Q: What are the target and the starting design?

A: The target is a pyridine nucleotide-disulphide oxidoreductase dimerisation domain-containing protein from a marine sediment metagenome, possibly just one domain of it. The binder is a 75-residue helical minibinder. Every structure and effect on binding here is a computed prediction, not a measurement.

Target sequence: MLAHVASAQGKIVAENIMGHEAIFDDRMIPITIYTHPQVSSVGLTPDQAKENGYEISLGNFPFSASGKANAIDESEGFVQIVADINSGEILGSQMVGPDVSELIHLIAFAMQSELLIKDLSEMIASHPTLSEAVVEAALSCIGKPLHTIKI

Starting binder: GAFDFDASADDSEEEMALVIALVDMIKYRVEDGGDPEDAKRILKRLLENNPDLSPEAKQKLEQALEYVEKRIEEQ

Q: How does the binder sit?

A: Its second helix lies across the target's strands. Binder L18 covers target I31 to I33 and V39 to S41, L22 meets target V39 and V96, and M25 reaches target F78, Q80 and Q94. Binder D24 and Y28 face the target helix bearing D47. From the third helix and the following loop, binder I42, R45, L46, N49 and N50 contact target loops around H36 and G77.

Q: What do F3Y, D24N and R45K do together?

A: They give a predicted gain, and this variant becomes the parent, the base for further edits. Binder D24 places its negative charge near target D47. Asparagine removes that charge while hydrogen bonding to D47's side chain and backbone, a plausible benefit, though no edit is isolated. Binder K45 rests against target P37, giving up arginine's salt bridge to target E76. Position 3, in a loop, makes no lasting contact either way.

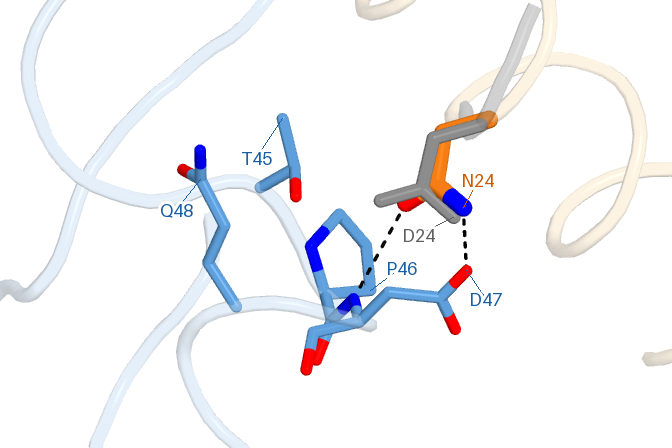
D24N beside target T45, P46, D47 and Q48, with the old side chain gray, the new one orange and target residues blue. Here and below, any dashes link polar atoms that lie close in one sampled model; the text goes by what most predictions agree on, which may be fewer bonds.

Q: What about D32S with L46V?

A: The pair is predicted to weaken binding greatly, so the parent stays. In the third helix, binder L46 leans on target P37, whereas the shorter valine only grazes target V39. Serine at 32 drops a faint contact with target L58, and binder L22 loses target V96. Poorer hydrophobic packing may be responsible, but either edit could contribute.

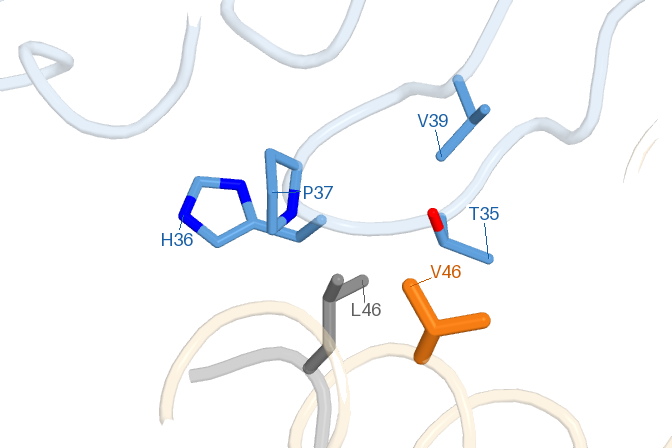
L46V with target T35, H36, P37 and V39.

Q: And A39S alone?

A: This is a predicted gain, and it is carried forward. Alanine at this third-helix position has no lasting target contact, while serine just brushes target F78. So faint a contact does not explain the result.

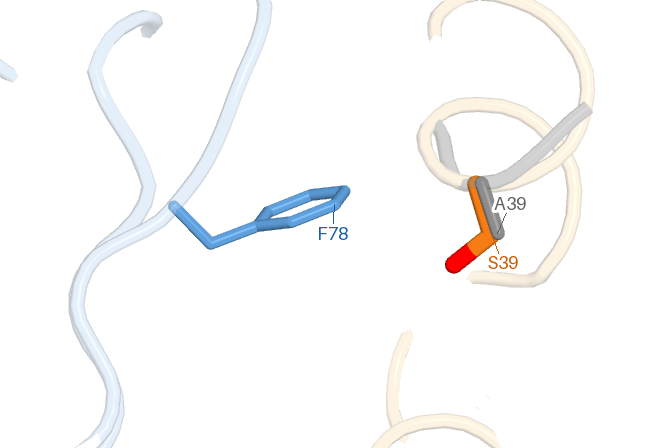
A39S near target F78.

Q: How do D11P and D38L fare?

A: The result is a predicted loss, and neither is kept. Binder D11, early in the second helix, hydrogen bonds to the backbone of target M1, which proline cannot do. At 38, in the third helix, both aspartate and leucine lie against target F78. The missing hydrogen bond or proline's rigid backbone could be the cost.

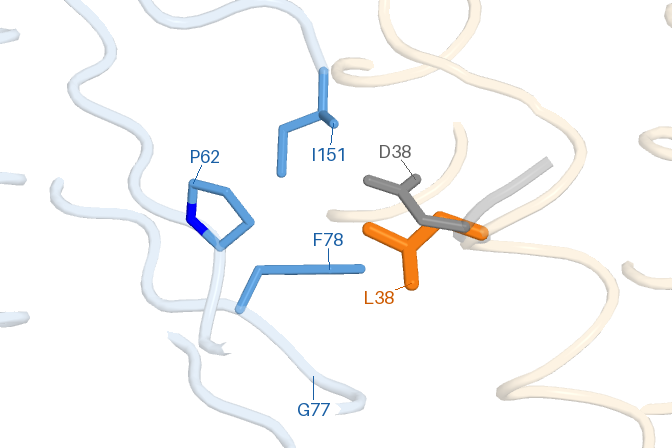
D38L with target P62, G77, F78 and I151.

Q: What happens with N24F, D38N and I42T?

A: A large predicted loss leaves the parent in place. Binder F24 still touches target D47 but cannot reproduce asparagine's hydrogen bonds. N38 only skims the area around target F78. T42 gives up isoleucine's contacts with target P37, E76 and F78, while gaining a hydrogen bond to the backbone of target G77. The individual effects cannot be separated here.

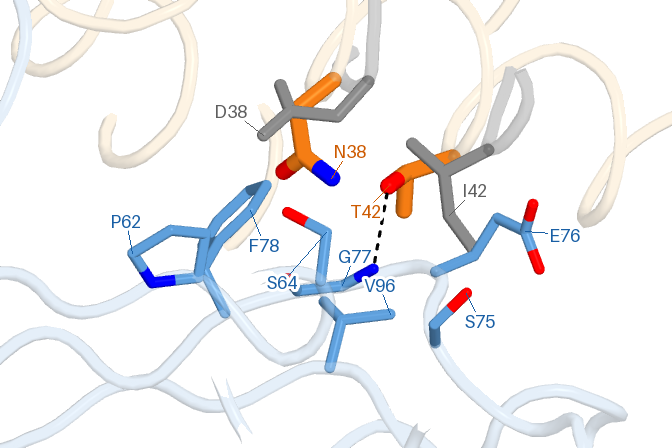
I42T and D38N with target P62, S64, S75 to F78, and V96.

Q: What of L22V, Y28S and D32R, all in the second helix?

A: They are predicted to weaken binding sharply and are dropped. Binder Y28 spreads over target P46, D47, K50 and L58 and hydrogen bonds to D47; serine is too small to cover that surface. V22 retains target V39 and V96, and R32 adds a hydrogen bond to target L58's backbone. Binder K27 loses its salt bridge to target D47. Removing the ring is the likeliest cause, though it is not isolated.

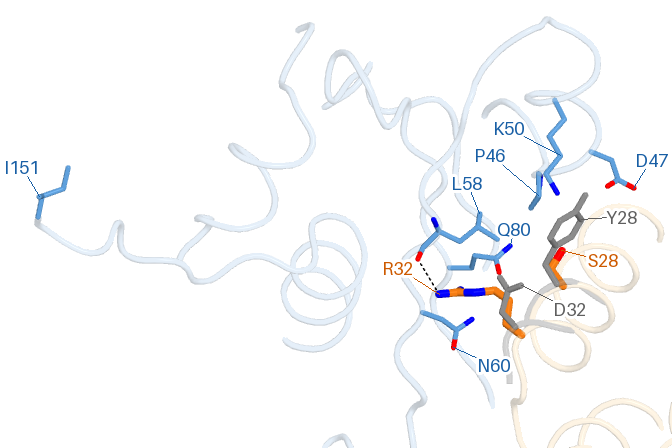
Y28S and D32R with target P46, D47, K50, L58, N60, Q80 and I151.

Q: Does E15L change anything?

A: It brings a predicted loss and is not kept. Both side chains at this second-helix position touch target I33, so the contacts offer no explanation. A hydrophobic neighbor evidently does not guarantee that leucine is preferred.

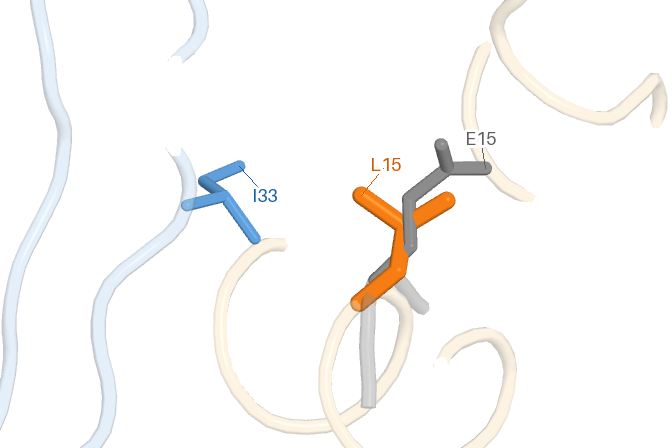
E15L beside target I33.

Q: How about N24K, R29W and N49L?

A: Binding is predicted to weaken greatly, so the parent stands. Binder K24 trades asparagine's hydrogen bonds for a salt bridge with target D47, while binder K27 loses its own bridge there. W29 extends beyond target F78 to N60 and P62. L49 still touches target H36 but cannot hydrogen bond to its backbone as asparagine does. The lost polar contacts may outweigh the new ones, or tryptophan may be too bulky.

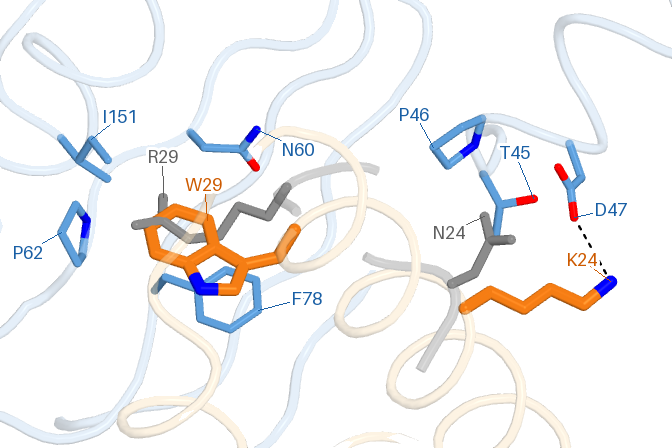
R29W and N24K with target T45, P46, D47, N60, P62, F78 and I151.

Q: What do R29I and I42T give?

A: A predicted gain, making this the new parent. Binder I29 contacts target N60 as well as F78, which arginine already touches. T42 again hydrogen bonds to target G77's backbone and stays against target V96. Binder D38 gains a hydrogen bond to target S64, and K45 replaces R41 as the salt-bridge partner of target E76. Neither edit can claim the gain alone, but T42 clearly does not doom a design, which points suspicion for the earlier loss toward N24F or D38N.

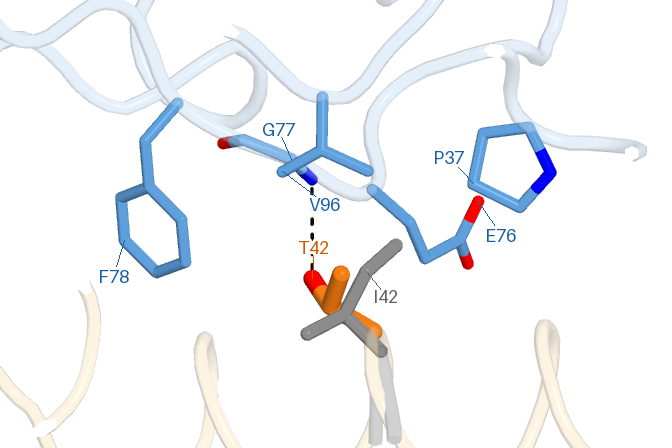
I42T with target P37, E76, G77, F78 and V96.

Q: And I20L, A21R and D38L?

A: Predicted binding is about unchanged, and the parent is retained. In the second helix, position 20 stays clear of the target, while R21 reaches well beyond alanine to hydrogen bond with target S41, Q48 and the G43 backbone. Binder L38 swaps the hydrogen bond to target S64 for broader packing, and E15 loses target I33. The extra hydrogen bonds bring no net benefit.

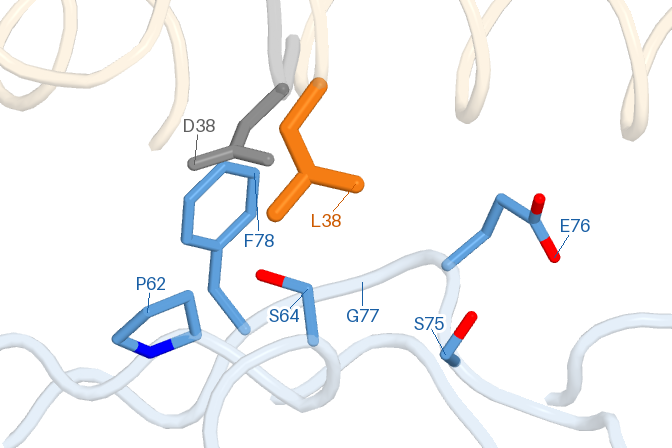
D38L with target P62, S64 and S75 to F78.

Q: What does F5Y do?

A: It makes no appreciable predicted difference and is left out. Neither ring has a lasting target contact from this first-helix position, although binder S39 settles against target F78.

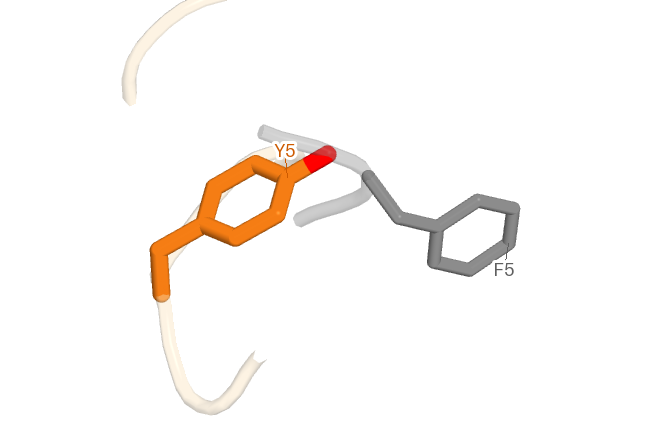
F5Y, with the old binder laid onto the new pose and no target residue close enough to draw.

Q: What about M25H?

A: This edit alone causes a large predicted loss and is rejected. Binder M25, in the middle of the second helix, lies against target Q80, Q94 and V96. Histidine gains target F78 and a hydrogen bond to Q80 but leaves V96. Binder L22 also loses target V39, while N24 loses its hydrogen bond to target D47's backbone and K27 its salt bridge. A rigid polar ring probably fits poorly where flexible methionine sits, disturbing its neighbors.

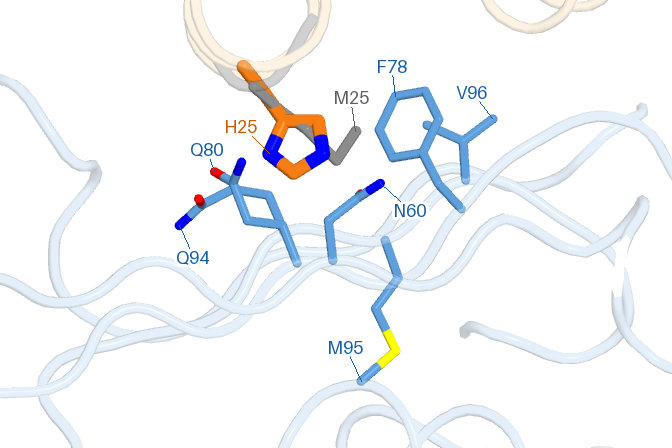
M25H with target N60, F78, Q80, Q94, M95 and V96.

Q: How do F5Y, L18M and A64T compare?

A: They are predicted to be roughly neutral, so the parent stays. Binder M18 keeps leucine's strand contacts except target T32, suggesting that a similarly sized hydrophobic side chain serves. Binder E15 loses target I33, while M25 gains target M95 and D32 bridges to target K144. Position 5 and the fourth helix's position 64 stay off the target.

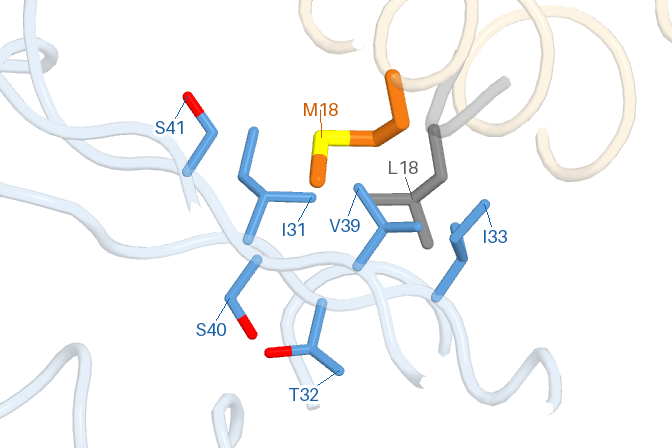
L18M with target I31 to I33 and V39 to S41.

Q: And A7P?

A: Predicted binding holds level, and the edit is not adopted. Proline can disrupt a helix, but neither it nor alanine engages the target from this first-helix position.

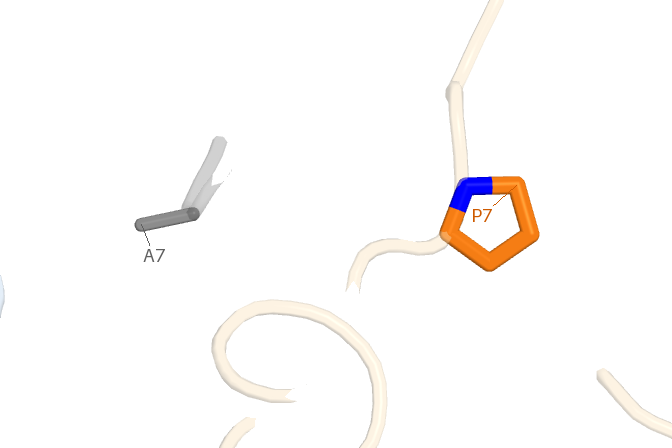
A7P, with the old binder overlaid on the new pose and no target residue near enough to show.

Q: What comes of D6T?

A: No real predicted change, so the parent remains. The edit removes a charge from the first helix, where neither side chain holds a target contact. Binder S39 again rests against target F78.

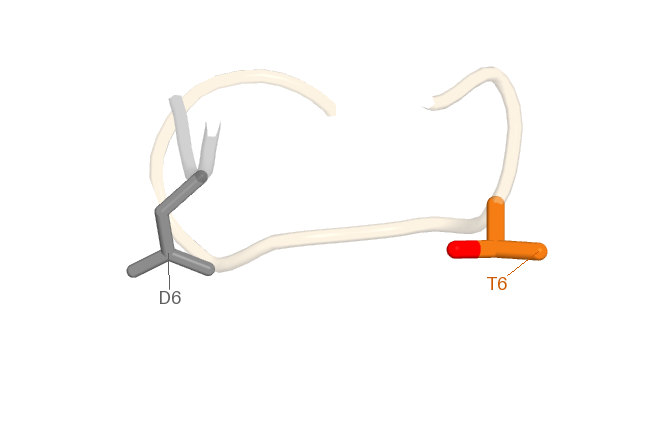
D6T, with the old binder superposed on the new pose and no target residue within drawing range.

Q: What about F5Y, L22M and D52E?

A: The variant is predicted to bind about as well as the parent, which it does not replace. Binder M22 meets target V39 and V96 just as leucine does, preserving the hydrophobic match, and M25 adds target F78. Position 5 and loop position 52 make no lasting contact before or after.

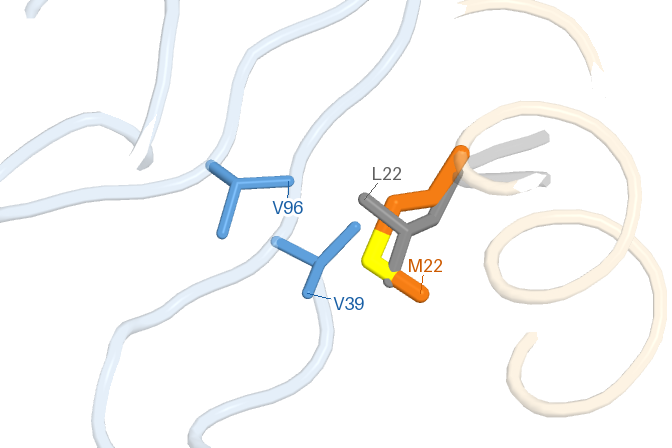
L22M against target V39 and V96.

Q: And F5Y and A7P combined with L18M?

A: The predicted effect is negligible, and none is kept. The first-helix edits stay off the target, and binder M18 again covers leucine's patch apart from target T32. Binder M25 gains target M95, while E15 loses target I33 and Y28 its hydrogen bond to target K50.

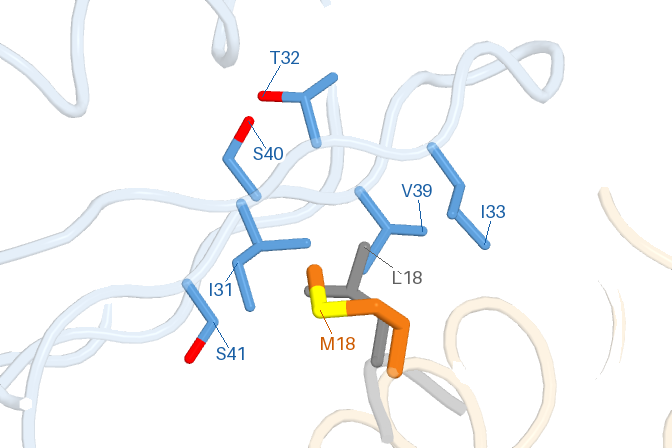
L18M beside target I31, T32, I33, V39, S40 and S41.

Q: What does D38L do by itself?

A: It leaves predicted binding essentially as it is, and aspartate stays. Leucine cannot hydrogen bond to target S64 but lies against target P62, S64, E76 and F78, perhaps an even trade. Binder Y28's hydrogen bond to target K50 also lapses. This makes D11P the likelier cause of the earlier paired loss, though that parent was different.

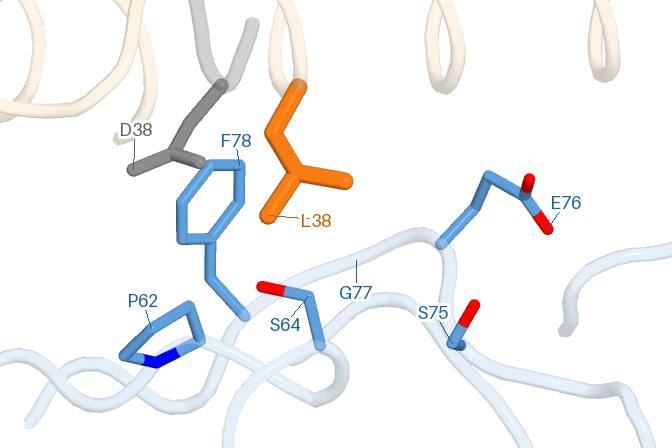
D38L among target P62, S64, S75, E76, G77 and F78.

Q: And L22M by itself?

A: There is no meaningful predicted shift, so the parent is kept. Methionine preserves the contacts with target V39 and V96, while binder M25 gains target F78 and D32 bridges to target K144. Either hydrophobic side chain seems to suit this spot.

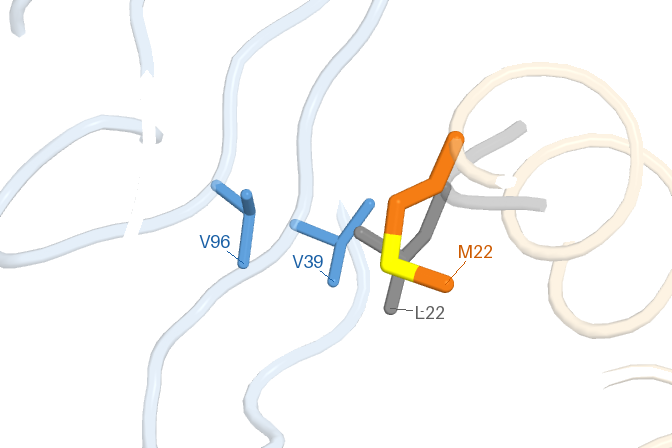
L22M with target V39 and V96.

Q: Which design is best overall?

A: The one carrying F3Y, D24N, R29I, A39S, I42T and R45K. It represents a large predicted gain over the start, and its modelled interface is confident.

Final binder: GAYDFDASADDSEEEMALVIALVNMIKYIVEDGGDPEDSKRTLKKLLENNPDLSPEAKQKLEQALEYVEKRIEEQ

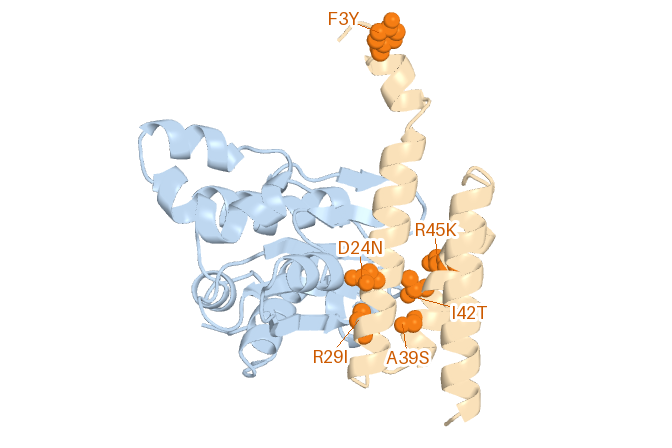
The whole final complex, with the target pale blue, the binder pale orange and side chains that differ from the start as orange spheres.

Q: What does this target want from a binder?

A: The predictions favor a helix with hydrophobic side chains over the target's strands: leucine or methionine at binder 18 and 22, and methionine at 25. Around target D47, they favor binder N24 for uncharged hydrogen bonding, K27 for a salt bridge and Y28 for its broad ring and hydroxyl. Binder I29 against target F78 and T42 at the target G77 backbone are favored as a pair.

The best design also has binder K45 by target E76, L46 on target P37, and N49 and N50 bonding to target H36's backbone. Serine is preferred to alanine at binder 39, for unclear reasons, while 38 accepts aspartate or leucine. The first-helix edits make little difference.

The clearest edits to avoid are M25H and E15L, each predicted to weaken binding alone. Shrinking binder 28 or 46, putting phenylalanine or lysine at 24 or proline at 11, and removing the amide at 49 are suspect too, though seen only in combinations. An added hydrogen bond or salt bridge does not ensure a predicted gain, especially when established contacts are lost alongside it.